Single substitutions in a minibinder for a bacterial DUF669 protein

The binder covers a surface of a bacterial DUF669 domain-containing protein made of strands, their connecting loops and the edge of a helix. Exposed proline and tryptophan side chains lie there among polar and charged ones. All structures here are computed models, and every outcome is a prediction drawn from them rather than a measurement.

The target sequence is: MAIIAKDNRKEFTPAPEGLHQAVCVDVVDLGLQATPWGEKQKVDIRWQIDQADPASGRQFMTTKRYTLSLNEKATLRQHLEAWRGKKFTAEELQGFDLEKLIGVNCQIQIVQEISDQGRIYANVQAIVPLGKGMTKIRPSEDYVRVVDRAKADQHGTTQPDEEVAPF

The starting binder, a design of four helices, is: SAEAARTRRMLRQQIQALINPDDDFLKKFEKAAGSPAGGRRLRRRILPEARRLRRQLQAATTREALEEVYRQNRRLVRQVQ

A model of the two together, with the target as the first chain:
């Protein structure tokens, strides 16, 4: 199997620790994955925070991977209920469209952690609603959703987050 | 073979979930150990074993080697269930 290494001039600096205003910019379906606890549907939620990375001039981003479940103890449910400030109703638990989160503001508590590769990454520890009096922010205009990168790459006209380095 | 390729993918995904678990899976470590601190200690003990299995999987070129990784992965998973 060929493994292509490249000199990747990467703008990846983890978002700083602390409580930040954030806006959801993407929800990425990762499909079914095998786990020690059975096959689980996985999803990434991505946020931009209200602070720009001085190295790139782009808003810091963070991503959190969830098991796609609204079961009572599921982290996704707990985070979404904390985000909205209220519990899901029985009707909402029949189905909730995560695409509705795109553009919605919140505050996220970021803790920097060390990955299995020894790198520092930003983890979303908690989510709370946007505070009273806080001005909403919008996703930056230069953000391209993961689902749209595949289509744009077909035409070769988009600049994906290629600095996060596919192989 | 196609079956071997599927087994490799399944094992890679399961082992990687032990190495870099999401928050729901971290709760599994806490439950198995009986406390958040215990869960962190259990994860710390499991991590080098899971990394060794990842290397073994990458080196496994025979059916016998792949089956050994499968068996060792099942033993490792039992420690966190």

Each mutant carries one substitution and is compared with the best design so far, initially the starting binder.

D22Y replaces a binder loop aspartate that forms a salt bridge with target K42 and a hydrogen bond with target T67. The result is a large predicted loss, with no reliable placement of the binder. Tyrosine probably suits this polar site poorly because it removes the negative charge and adds a bulky ring.

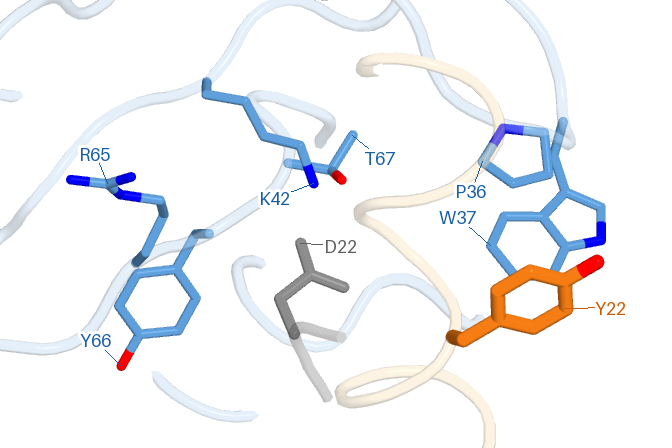
D22Y, overlaid on the earlier pose near target K42 and T67, with the old side chain gray, the new one orange and target residues blue. Here and below, any dashes link polar atoms that lie close in one sampled model; some don't hold up in repeat predictions, and the text doesn't count them.

V77L enlarges a valine in the binder's fourth helix that rests against target P36. Predicted binding falls steeply, and the model settles on no convincing complex. Leucine is also hydrophobic, so its longer reach or different branching may be the difficulty.

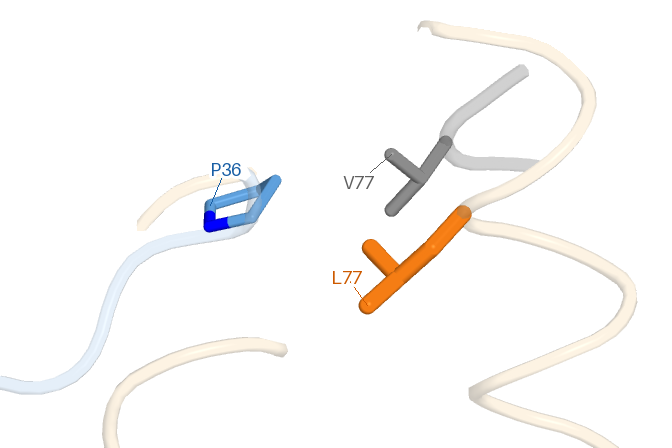
V77L beside target P36.

D24Q alters an aspartate near the start of the binder's second helix that lies against target T75 and hydrogen-bonds to its side chain and backbone. A large predicted loss follows, leaving the binding arrangement uncertain. A short carboxylate accepts hydrogen bonds well at the start of a target helix, and the longer, neutral glutamine may be unable to imitate it.

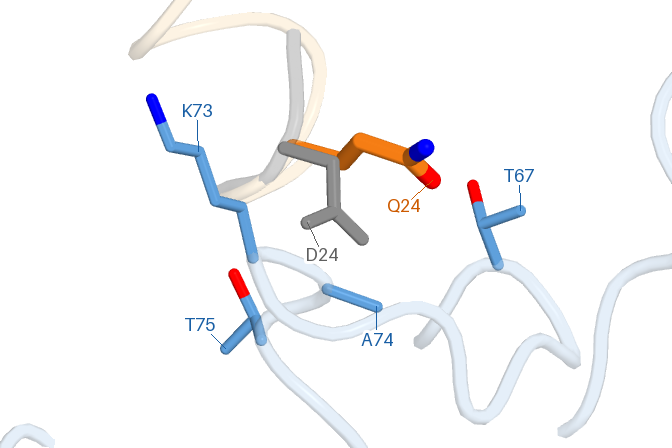
D24Q, overlaid on the earlier pose near target K73, A74 and T75.

V77A shortens the binder valine that touches target P36. This mutant suffers a large predicted loss and has no dependable docked position. Since both a larger and a smaller side chain fare badly, the position seems to need valine's particular shape, either against the proline or within the binder's own fold.

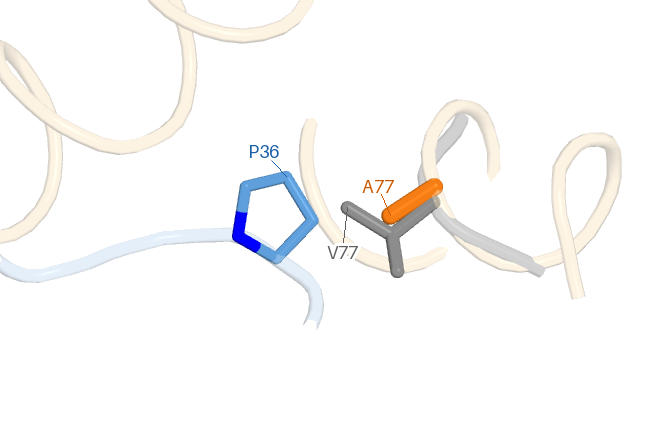
V77A, overlaid on the earlier pose beside target P36.

Q13L changes a glutamine in the binder's first helix that lies along target Q33 and A34 and hydrogen-bonds to the A34 backbone. The predicted loss is large, and no trustworthy complex emerges. One possible reason is that a nonpolar side chain is ill suited to the polar edge of this strand.

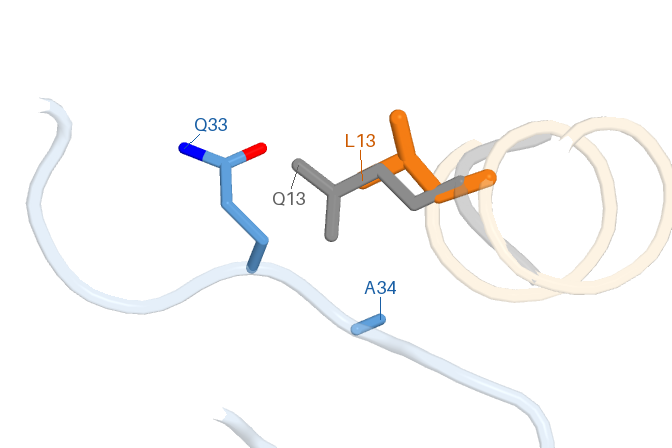
Q13L with target Q33 and A34.

K27Y replaces a lysine in the binder's second helix that hydrogen-bonds to target T75 and the backbone of target K73. Predicted binding is essentially unchanged, and the substitution is not kept. The tyrosine makes no consistent target contact, which suggests that the lysine's bonds contribute little.

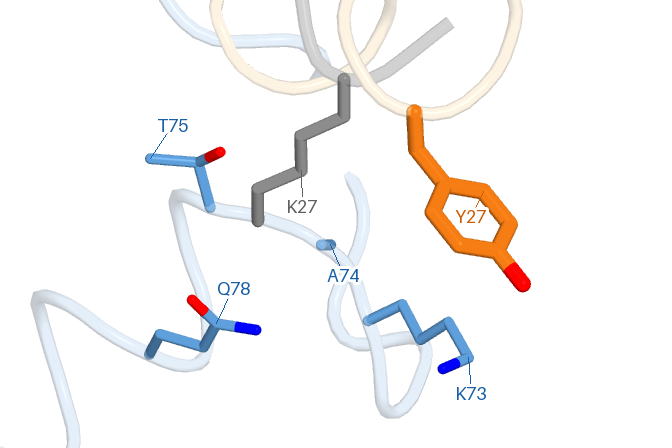
K27Y near target K73, A74, T75 and Q78.

K28T acts on the next binder lysine, which leans against target W37. The outcome is a predicted loss. Threonine still touches the tryptophan, but binder Q81 gives up its hydrogen bond to the backbone of target P36. A short side chain that favors helices less than lysine may shift how the binder sits around this loop.

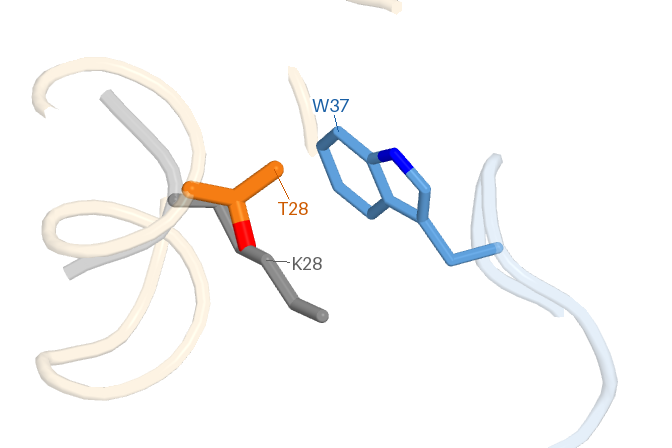
K28T beside target W37.

I19L changes an isoleucine at the end of the binder's first helix that contacts target D116. It brings a predicted gain and becomes the best design so far. Leucine keeps the contact, and the backbone of binder V80 gains a hydrogen bond to target W37, although binder D22 loses its bond to target T67. Moving the side chain's branch point may let the helices settle slightly differently.

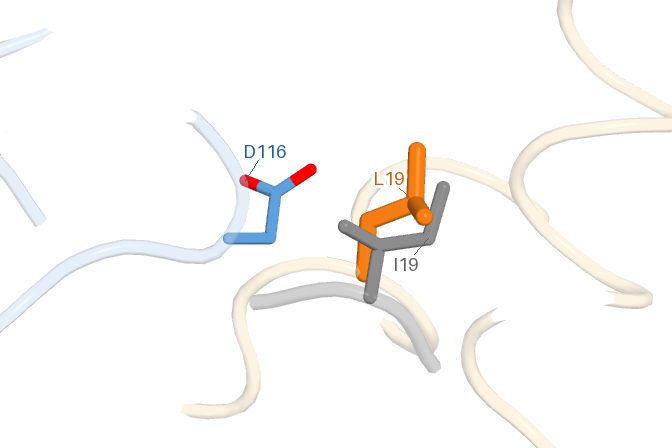
I19L beside target D116.

L19Y puts an aromatic ring in place of that new leucine, next to target D116. The mutant shows a large predicted loss. Tyrosine still reaches D116, but the hydrogen bonds from binder K27 to target T75 and from binder V80 to target W37 disappear. The ring probably disturbs the wider fit at a position better suited to a medium aliphatic side chain.

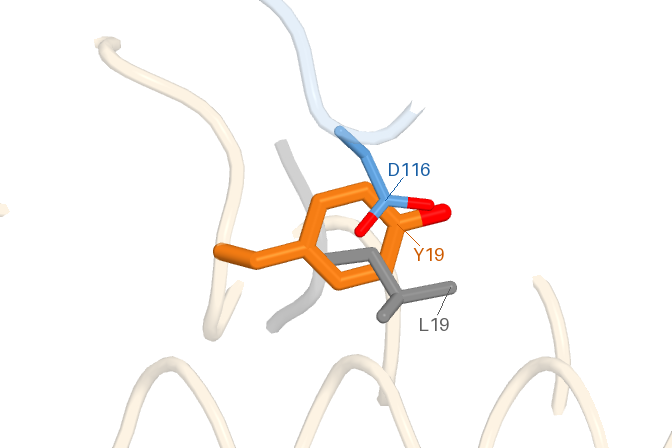
L19Y beside target D116.

D24W replaces the binder aspartate that now hydrogen-bonds to the backbones of target T67 and T75 and to the T75 side chain. The prediction is a large loss, with the binder's position unresolved. Like glutamine, tryptophan is larger and uncharged, and it presumably cannot reproduce these close polar contacts.

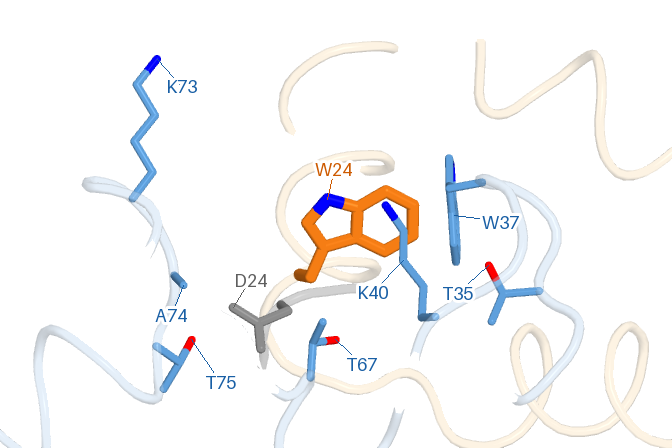
D24W, overlaid on the earlier pose among target W37, K40, T67 and T75.

D23E lengthens a binder aspartate that forms a salt bridge with target K64 and sits against target T75. A predicted loss results. Glutamate preserves the salt bridge but no longer touches T75, so charge alone appears insufficient and length seems to matter too.

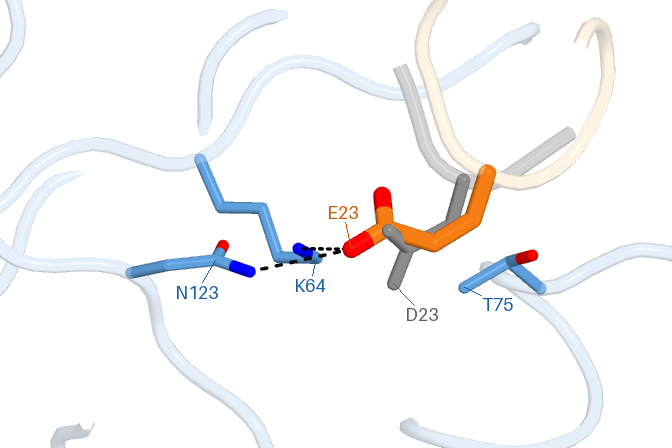
D23E with target K64, T75 and N123.

Q13N shortens the binder glutamine, which in the best design so far lies along target Q33 and A34 and hydrogen-bonds to both. There is no appreciable predicted change, and glutamine stays. Asparagine only grazes A34, so those bonds appear dispensable. The earlier loss with leucine may therefore reflect its nonpolar character more than a missing bond.

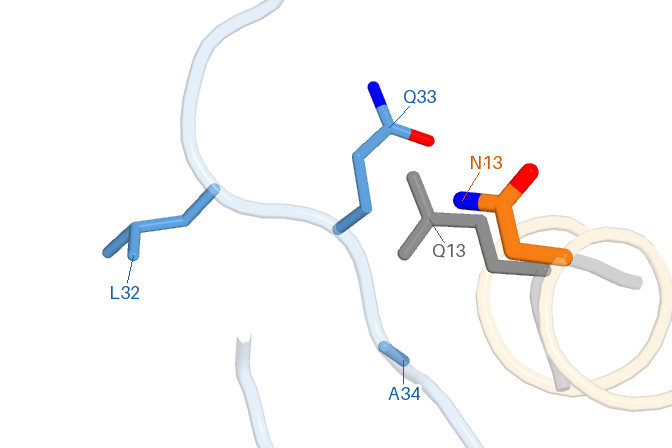
Q13N near target L32, Q33 and A34.

R54K exchanges an arginine in the binder's third helix that forms a salt bridge with target D116. Predicted binding holds about level, and the arginine is retained. Lysine loses the bridge and merely brushes target Q117, implying that this ion pair bears little of the load.

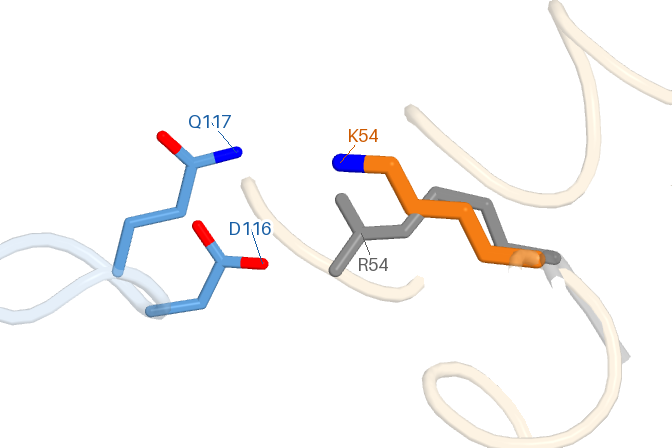
R54K near target D116 and Q117.

D23S removes the charge from the binder aspartate that pairs with target K64 and touches target T75. This gives a large predicted loss, and the model cannot place the binder with confidence. Serine cannot form the salt bridge that glutamate kept, so the milder result with glutamate suggests that charge matters most here and length comes second.

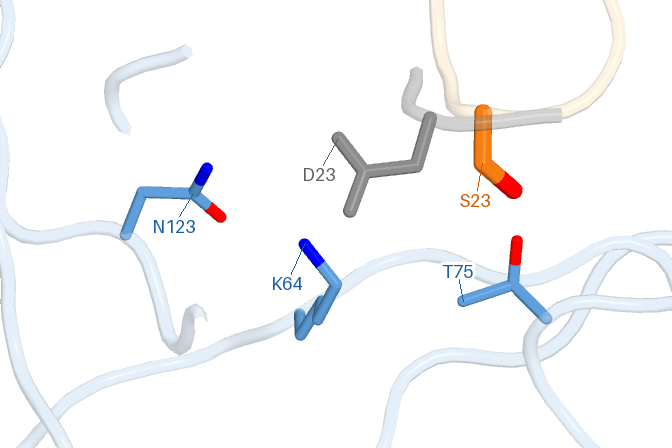
D23S, overlaid on the earlier pose near target K64, T75 and N123.

D24Q is now made in the design carrying I19L, where the aspartate hydrogen-bonds to target T67 and T75. Once again the predicted loss is large and the complex poorly defined. The apparent need for a short, acidic side chain holds in both backgrounds.

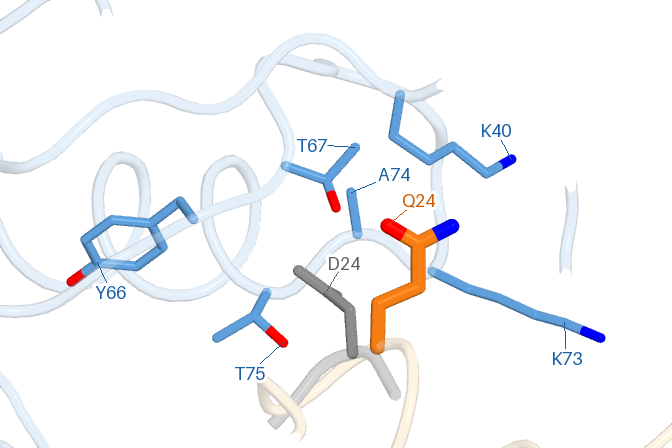
D24Q, overlaid on the earlier pose near target Y66, T67 and T75.

L26R replaces a leucine in the binder's second helix that has no stable contact with the target. The mutant earns a predicted gain and takes over as the best design so far. Arginine forms a salt bridge with target E113 and a hydrogen bond with target Y121, while binder D23 slips away from target T75. The long, positive side chain likely helps by reaching polar partners that leucine could not use.

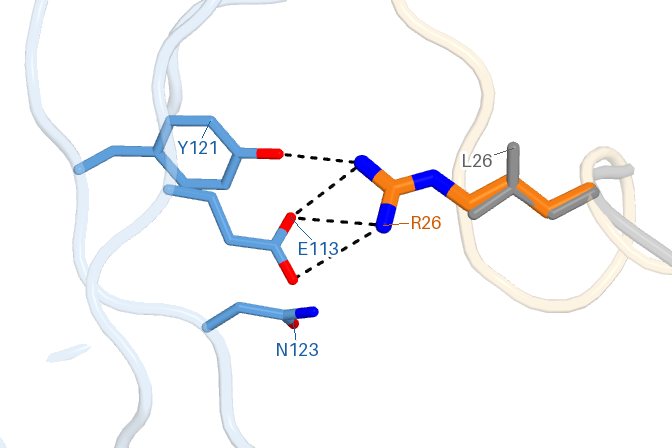
L26R with target E113, Y121 and N123.

F25D puts an acid in place of a binder phenylalanine that lies against target T35, W37 and K42. The result is a predicted gain, and F25D joins I19L and L26R in the best design so far. Aspartate still touches W37 and forms a salt bridge with K42. Binder D22 now hydrogen-bonds to the side chain and backbone of target T67, and binder A17 meets target T35. In exchange, binder N20 loses its backbone bond and close packing with target D116, and binder D24 its bond to the T67 backbone. Pairing with the lysine, perhaps with a closer fit nearby, seems to outweigh the lost aromatic surface.

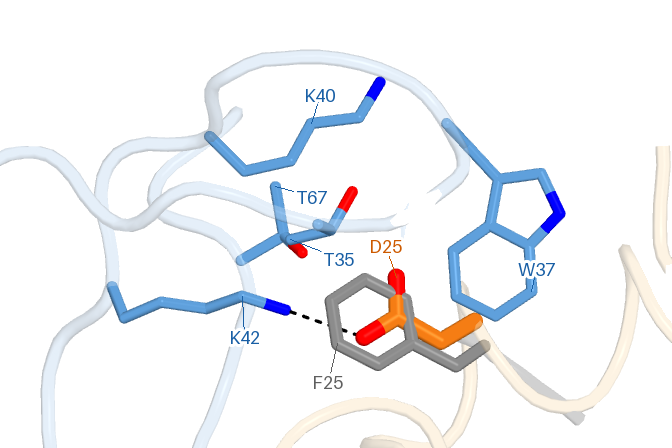
F25D among target T35, W37, K40, K42 and T67.

Q16S shortens a glutamine in the binder's first helix that touches F167, the target's C-terminal residue. The prediction is about the same as before, and the substitution is set aside. Serine has no lasting target contact, and binder D24 packs less closely against target T75, so the contact with F167 appears to matter little.

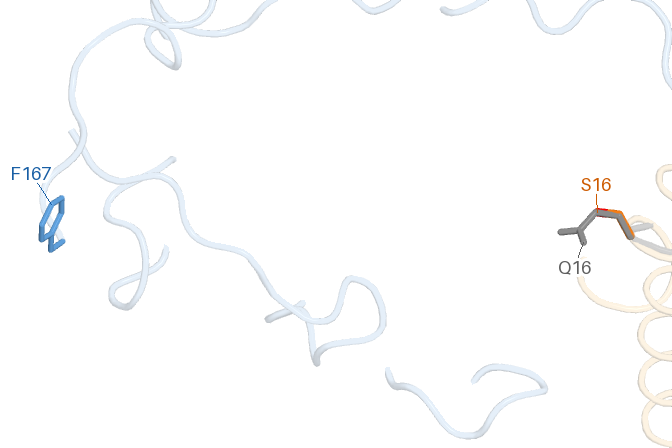
Q16S near target F167.

The best design overall carries I19L + F25D + L26R. It has a confidently modeled interface and a large predicted gain over the starting binder.

Its sequence is: SAEAARTRRMLRQQIQALLNPDDDDRKKFEKAAGSPAGGRRLRRRILPEARRLRRQLQAATTREALEEVYRQNRRLVRQVQ

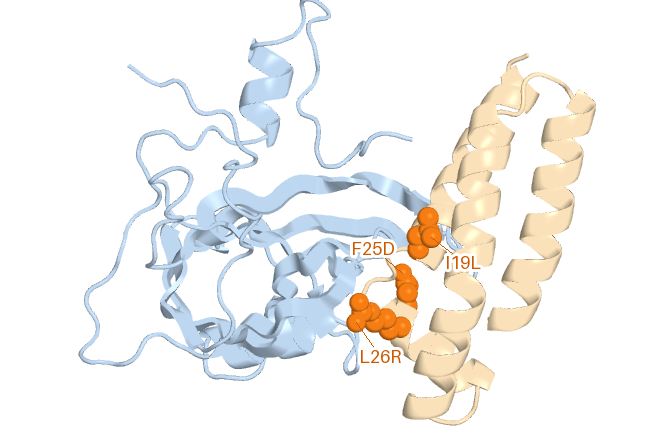
The final complex, with the target pale blue, the binder pale orange and the side chains that differ from the start as orange spheres.

For this target, the predictions favor a run of short acidic side chains around the start of the binder's second helix. Binder D22 and D25 pair with target K42, binder D23 pairs with target K64, and binder D24 hydrogen-bonds to target T75. Beside them, arginine at binder position 26 reaches target E113. Around the target's P36 and W37 loop, the models prefer valine at binder position 77 and lysine over threonine at 28. Leucine is the favored residue at binder position 19, next to target D116, and a polar amide suits 13, near target Q33 and A34.

Binder positions 16, 27 and 54 tolerate the substitutions tried, despite their visible contacts. The predictions argue against neutralizing or enlarging the aspartates at binder positions 22 to 24, resizing the valine at 77, or placing tyrosine at 19 or leucine at 13.